# Mutating a minibinder against a YjcQ family protein

The target was a YjcQ family protein from Bacillaceae.

Target sequence: MDRRKLIYSILKELDKGLEPMHTDYDVDLQFFGEVIEMINRKNLIENATVIRGGIGNPVKMTLLKHAKVTFDGMEYLENNSAWAKTYNTIKELRDWIK

Starting binder: SELVEKLLKIFEEMKKDDEELGEKLIDLLEKYENGEITFKEFKKSVGKELMKYLLEKANTPESIEKLYNYVKKVKPLIRKLRKEEEAKEKARNN

Backbone model:
């Protein structure tokens, strides 16, 4: 799966002050948490936490309520605006899934 | 019905682009028409299949554009189907 589609959409939601959840994309929590950790490693957001624990150290929770897009994250959005149709399509499909 | 026929035509076009996706969507439409699934289940399942396709297989700007355009065509048909289902429900309760 190309994670760039999710990275753009997550950043866009956070820039709007929304809290994206793995269920918004119909993906499992483990995969979503791994994408958030990738975003963190790239310094595209701040104040985001991925909680792991238990046997095998799986993702238990993502804490994005206070997450903010960094300057690098805003630059990512500008440089990847071609993904805007992906974001808009995701929003519509999320609405059908709910 | 006319709405089901319009959806079938769009799903058959999508099948030309990706046979697996198109077959899944047509199967869902047949199940809905046969009463095997409700409208709500149909809408949710179509949304899930398209989301999966978008995230896993639509990897070029061209494929993303095509999917975006298909969703724009399907959206008003799903909305009209919802209204038809609501009208049927009201008629049964009156």
């Amino acid at each position: 799966m190309d994670r760039r589609k999710l990275i753009y959409s997550i950043l866009k939601e956070l820039d709007k002050g929304l809290e994206p959840m793995h269920t918004d994309y119909d993906v499992d929590l483990q995969f979503f948490g791994e994408v958030i950790e990738m975003i963190n490693r790239k310094n595209l957001i701040e104040n985001a936490t991925v909680i792991r624990g238990g046997i095998g150290n799986p993702v238990k929770m993502t804490l994005l309520k206070h997450a903010k897009v960094t300057f690098d994250g805003m630059e990512y959005l500008e440089n990847n605006s071609a993904w805007a149709k992906t974001y808009n399509t995701i929003k519509e499909l999320r609405d059908w899934i709910k | 019905s006319e709405l089901v026929e319009k959806l079938l035509k769009i799903f058959e076009e999508m099948k030309k682009d990706d046979e697996e996706l198109g077959e899944k969507l047509i199967d869902l439409l047949e199940k809905y028409e046969n009463g095997e699934i409700t409208f709500k289940e149909f809408k949710k399942s179509v949304g899930k299949e398209l989301m999966k396709y978008l995230l896993e297989k639509a990897n070029t700007p061209e494929s993303i554009e095509k999917l975006y355009n298909y969703v724009k065509k399907v959206k008003p048909l799903i909305r009209k189907l919802r209204k038809e289902e609501e009208a049927k429900e009201k008629a049964r309760n009156n």

All structures and binding changes here were predicted by a computer model, not measured.

## Trial 1: K48W

Carrying K48W, the binder was predicted to bind worse than the starting design. In binder helix 3, K48 had rested against target D26 and I97. Tryptophan kept both and reached target D24 and Y25, but binder M51 lost contact with target Y25 and I97. A positive side chain probably suited this acidic patch better than a bulky ring did.

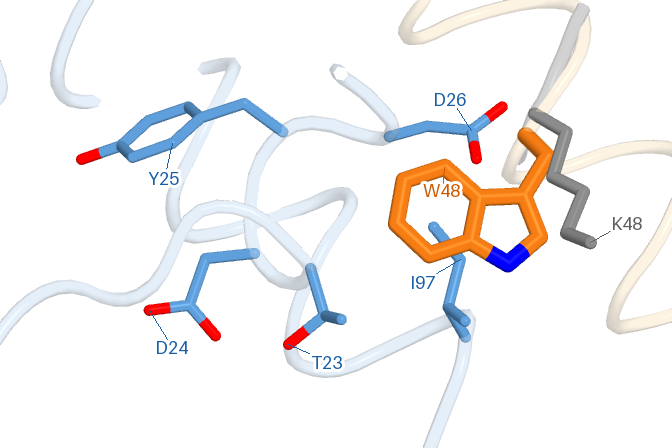
K48W, with the old side chain in gray, the new one in orange, and target residues including D24, Y25, D26 and I97 in blue. In every panel, a dashed line is a polar contact in that particular model; the description keeps to bonds found in a majority of the models.

## Trial 2: E65N

Next came E65N, which didn't appreciably change predicted binding. In binder helix 4, E65 had formed a salt bridge with target K85. Asparagine stayed against that lysine and made a hydrogen bond instead, so the charge pair looked dispensable. The starting design remained the current lead.

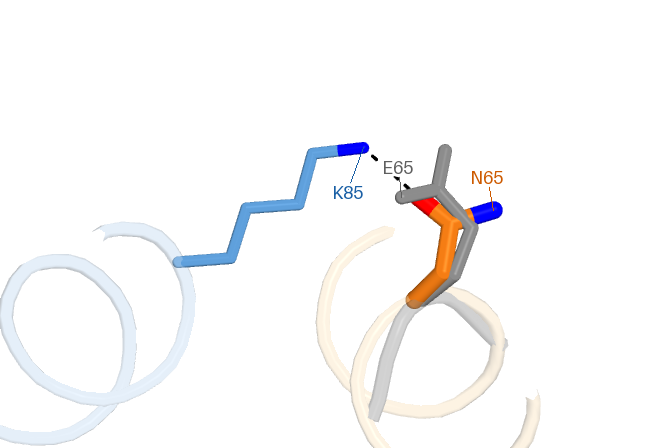
E65N beside target K85.

## Trial 3: L55H+K57Y

After L55H+K57Y, the predicted affinity was about the same, and neither mutation was kept. Binder L55 had touched target M1 and L6. Histidine gave up L6 but hydrogen-bonded to the backbone of target D26, possibly an even trade, and its own backbone still bonded to target K5. Binder K57 had only grazed K5, and tyrosine found no lasting partner. Nearby, binder M51 lost target Y25 and gained D26 and R94.

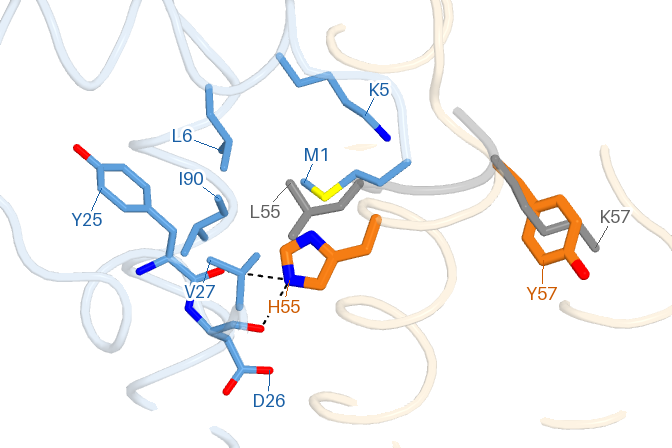
L55H+K57Y with target residues including M1, K5, L6 and D26.

## Trial 4: E56H+V74A

The modelled interaction of E56H+V74A roughly kept the strength of the current lead, which stayed in place. Histidine lay against target M1 just as the glutamate had. Shortening binder V74 left it almost out of reach of target W96, suggesting that this particular hydrophobic contact contributed little.

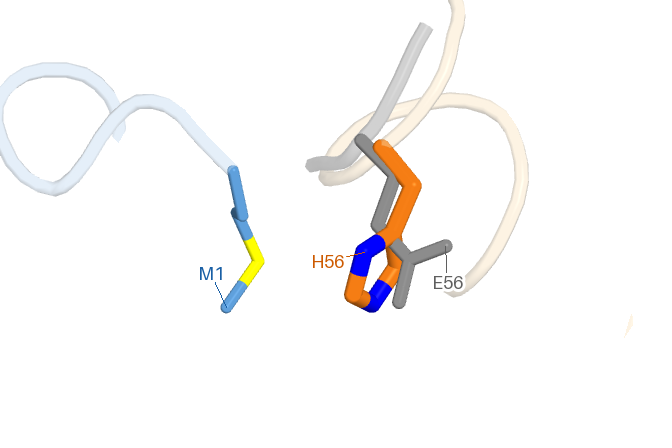
E56H next to target M1.

## Trial 5: Y68A

Swapping in Y68A gave a stronger predicted binder, which became the current lead. Tyrosine and alanine both touched target K85 from helix 4, and the only other change was that binder I78 lost contact with target W96. The ring was evidently unnecessary, but the contacts did not explain the gain.

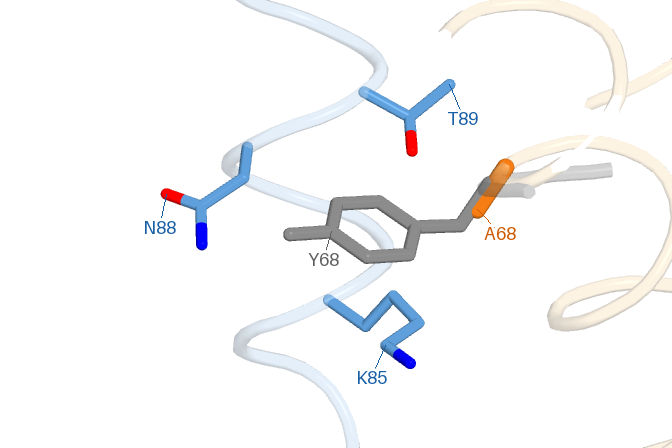
Y68A with target K85, N88 and T89.

## Trial 6: L54A

Compared with the current lead, L54A was predicted to bind better, and it was carried forward alongside Y68A. In helix 3, leucine had nestled against target T86, T89 and I90. Alanine gave up all of these, retaining just the backbone hydrogen bond to target K5. Meanwhile, binder I64 gained target K85 and binder L67 gained target T89. Removing bulk may have let helix 4 settle more closely against the target.

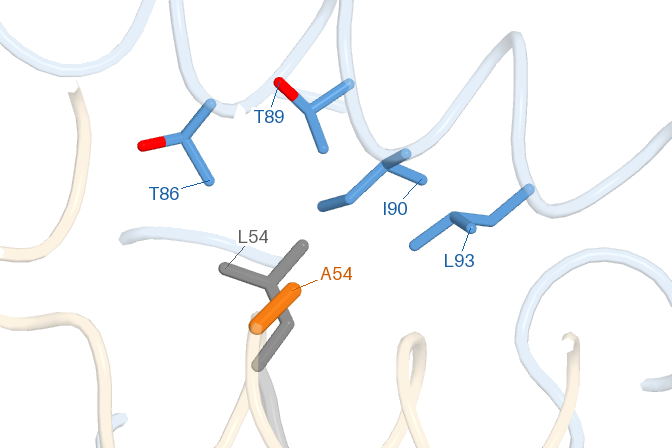
L54A facing target T86, T89, I90 and L93.

## Trial 7: K48Y

With K48Y, the binder was predicted to bind far worse than the current lead. In that lead, binder K48 formed a salt bridge with target D26. Tyrosine still touched target D26 and I97 but replaced the charge pair with a hydrogen bond, while binder M51 lost target Y25 and I90. Both the missing charge and the disturbed neighbor could have contributed, and the mutation was dropped.

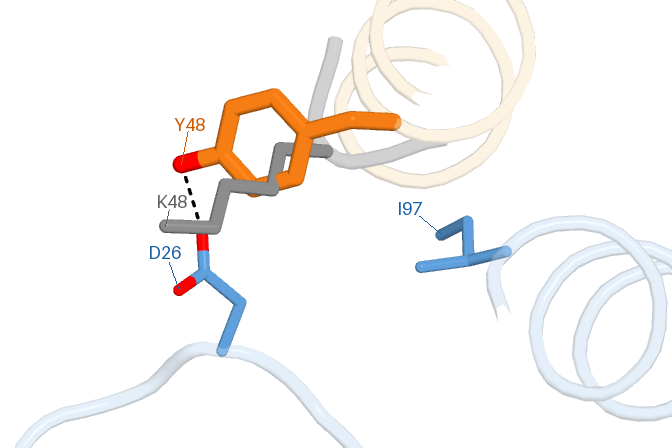
K48Y alongside target D26 and I97.

## Trial 8: K44I+E56L

The next pair was K44I+E56L. It hurt predicted binding and was discarded. The long side chain of binder K44 had lain against target I97, which the shorter, branched isoleucine hardly reached. Leucine at 56 kept the contact with target M1, although binder L55 shifted from M1 to target L6. Lost reach at 44 was a plausible cause, but neither mutation was tested alone.

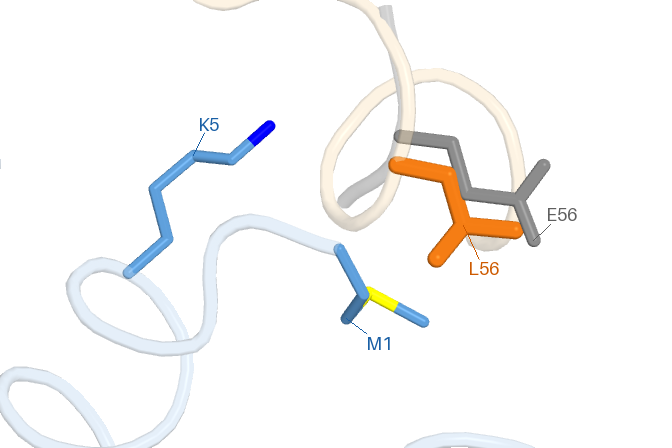
E56L with target M1 and K5.

## Trial 9: K48W+K75L

After K48W+K75L, the computed affinity was far lower, so the current lead stood. Both salt bridges disappeared, binder K48 to target D26 and binder K75 to target E92. Leucine did reach target W96, but binder V46 and L50 lost their hold on that ring, and binder M51 again lost target Y25. K48W had already hurt by itself in an earlier background, so the share due to K75L was unclear.

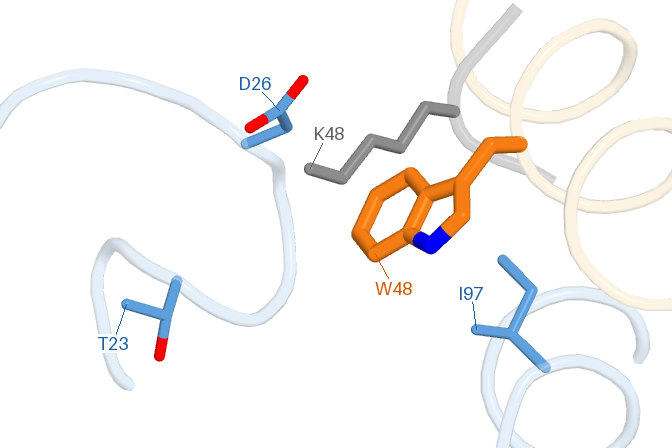
K48W near target T23, D26 and I97.

## Trial 10: A68Y

The A68Y variant roughly matched the current lead in predicted interaction strength, and alanine stayed. The restored tyrosine touched target K85, as alanine did, with no changes elsewhere. Removing this same ring had helped while binder L54 was present, so the benefit may have depended on that background.

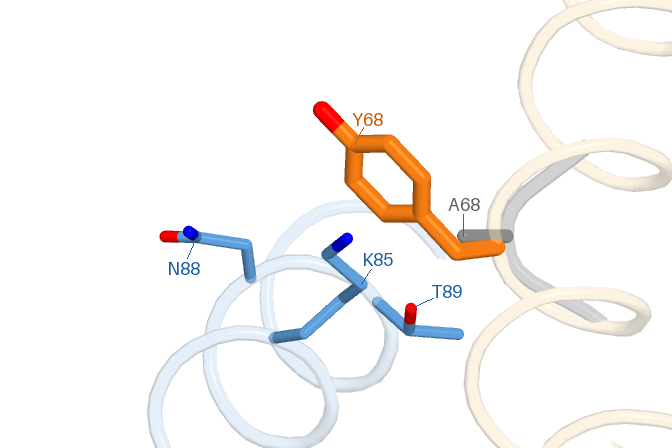
A68Y with target K85, N88 and T89.

## Trial 11: K44R+L67F

Swapping in K44R+L67F strengthened predicted binding, and both mutations joined the current lead. Arginine kept the lysine's contact with target I97 and added a hydrogen bond to its backbone, a natural role for a long side chain rich in donors. In helix 4, phenylalanine kept the leucine's contact with target T89 and extended to the hydrophobic L93. Binder V71 also traded target E92 for T89. Either mutation, or both, could have produced the gain.

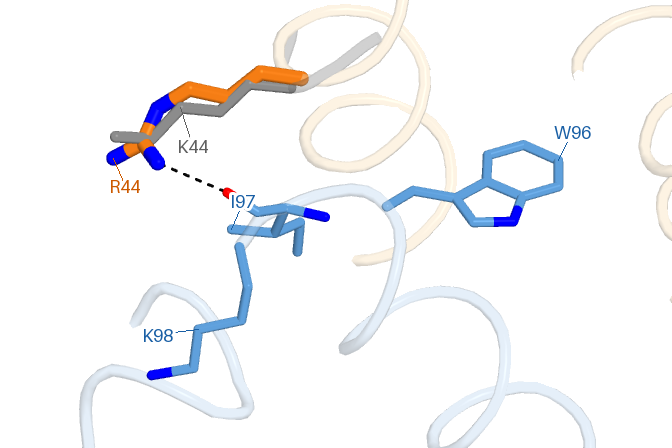
K44R with target W96, I97 and K98.

## Trial 12: E65K

Set against the current lead, E65K was judged about equivalent in predicted binding and was not adopted. Reversing the charge removed the salt bridge to target K85, which the new lysine only brushed. Together with E65N, this suggested that the pair added little, as is common for salt bridges exposed to water.

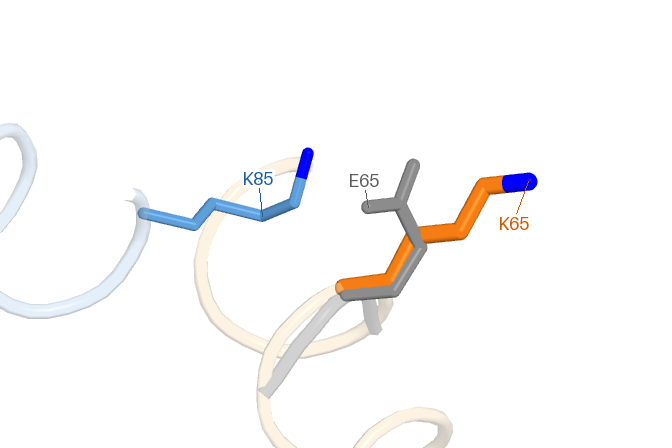
E65K beside target K85.

## Trial 13: A68H

Carrying A68H, the binder was expected to bind much like the current lead. Histidine preserved the contact with target K85 and added a hydrogen bond to target T89. That bond may only have repaid the cost of stripping water from the polar groups. Alanine was retained.

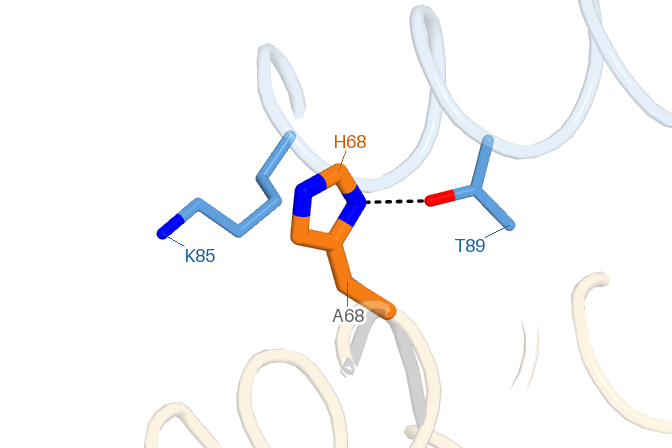
A68H with target K85 and T89.

## Trial 14: R44Q

Then there was R44Q, which badly hurt predicted binding. Glutamine lost the hydrogen bond to the backbone of target I97 and scarcely met that residue at all. Binder V71 also lost target W96. Like the isoleucine variant, this pointed to a need for length, positive charge or both at 44, though it did not show whether arginine beat lysine. Arginine stayed.

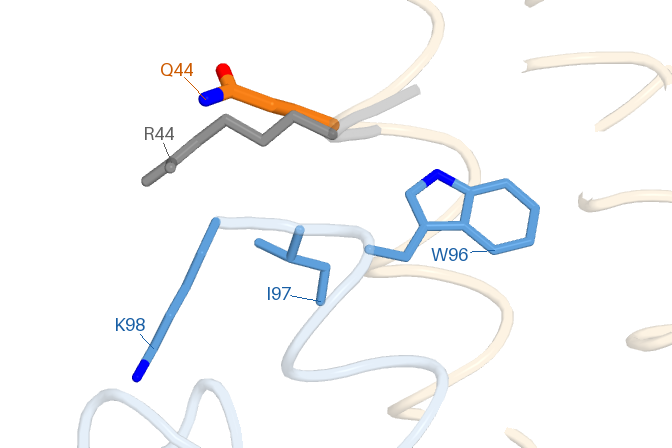
R44Q near target W96, I97 and K98.

## Trial 15: A68E

After A68E, the modelled affinity was essentially unchanged, and so was the current lead. Glutamate touched target K85, as alanine had, but formed no salt bridge, while binder I64 and E65 lost their packing against that lysine. Simply placing an opposite charge nearby brought no apparent benefit.

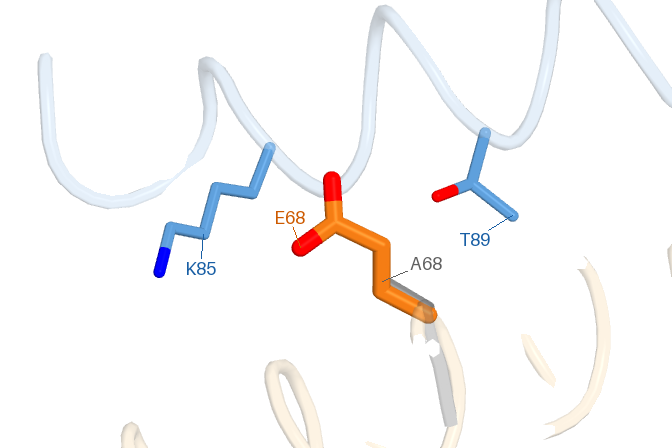
A68E with target K85 and T89.

## Trial 16: G47K

The predicted interaction of G47K lost strength against the current lead, so glycine stayed. In helix 3, G47 had sat just at the edge of contact with target L93, W96 and I97. Lysine pressed against target L93, R94 and W96, but binder R44 and K48 both lost target I97, including the arginine's hydrogen bond. Glycine probably left the room that let its neighbors reach the end of the target helix.

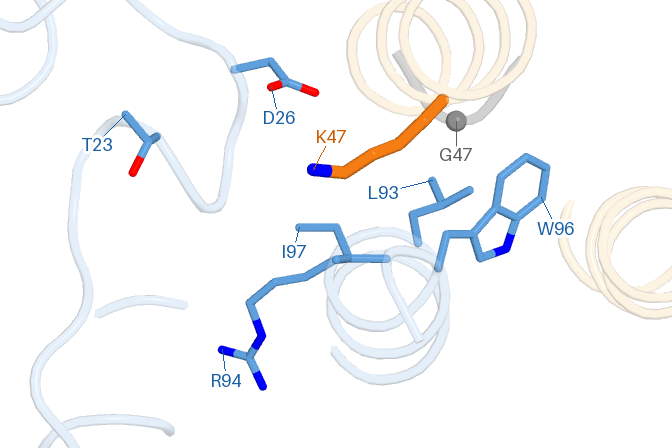
G47K among target residues including L93, R94, W96 and I97.

## Trial 17: K75N

Swapping in K75N left an about equally good binder in the prediction, and it was not kept. Binder K75 had touched target E92 and W96 and formed a salt bridge with E92. Asparagine stayed against both and hydrogen-bonded to each, perhaps making up for the lost charge. Binder I78 also took the place of binder V71 as a partner of target W96.

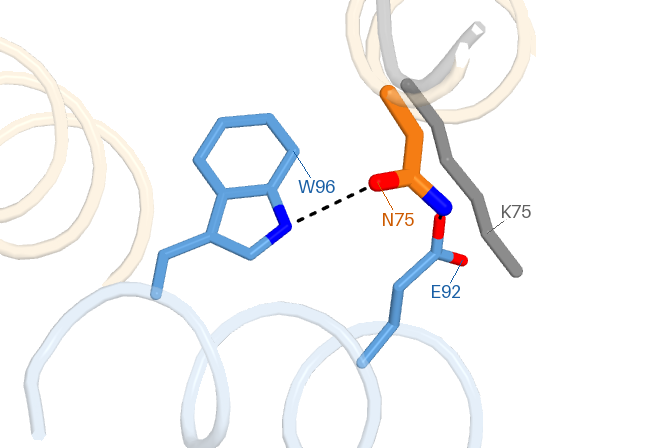
K75N with target E92 and W96.

## Trial 18: L50V

Weighed against the current lead, L50V came out worse in predicted binding and was rejected. Binder L50 had spanned target L93 and W96, whereas valine reached only L93. Binder K75 lost target W96 too, and binder M51 and L55 lost target R94 and M1, respectively. Leucine's extra length seemed necessary to cover this hydrophobic patch, and valine is also less comfortable in a helix.

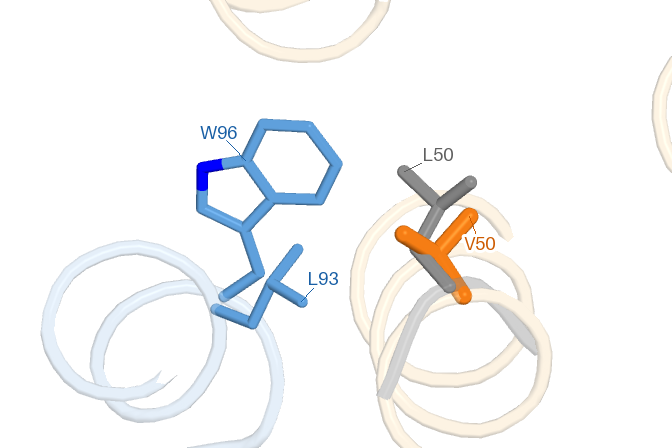
L50V facing target L93 and W96.

## The final design and what the target wants

The best design was the one from trial 11, carrying K44R+L54A+L67F+Y68A. It was predicted to bind far better than the starting design, and its interface was modelled with confidence.

Final binder: SELVEKLLKIFEEMKKDDEELGEKLIDLLEKYENGEITFKEFKRSVGKELMKYALEKANTPESIEKFANYVKKVKPLIRKLRKEEEAKEKARNN

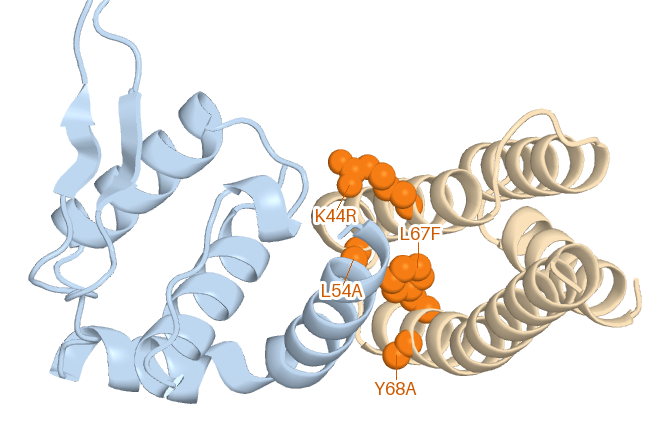
The whole final complex, with the target in pale blue, the binder in pale orange, and side chains that differ from the start as orange spheres.

The predictions favored a hydrophobic face on binder helices 3 and 4, laid along target T89, I90, L93, W96 and I97. Binder L50, M51, F67 and V71 formed its center. Leucine beat valine at 50, while phenylalanine at 67 was only introduced together with K44R, and M51 and V71 were never mutated. Small residues were preferred beside them, with glycine over lysine at 47 and alanine over leucine at 54. The end of helix 3 and the following loop held target K5, mostly through backbone hydrogen bonds.

Around that face, the predictions favored long, positive side chains at binder 44 and 48: arginine reaching the backbone of target I97, and lysine beside target D26. Charge mattered less at binder 65 and 75, where asparagine served about as well, and binder 68 tolerated small, aromatic and acidic residues once L54A was in place. The changes to avoid, by these predictions, were aromatic rings at 48, shorter neutral residues at 44, a long side chain at 47 and a shortened one at 50.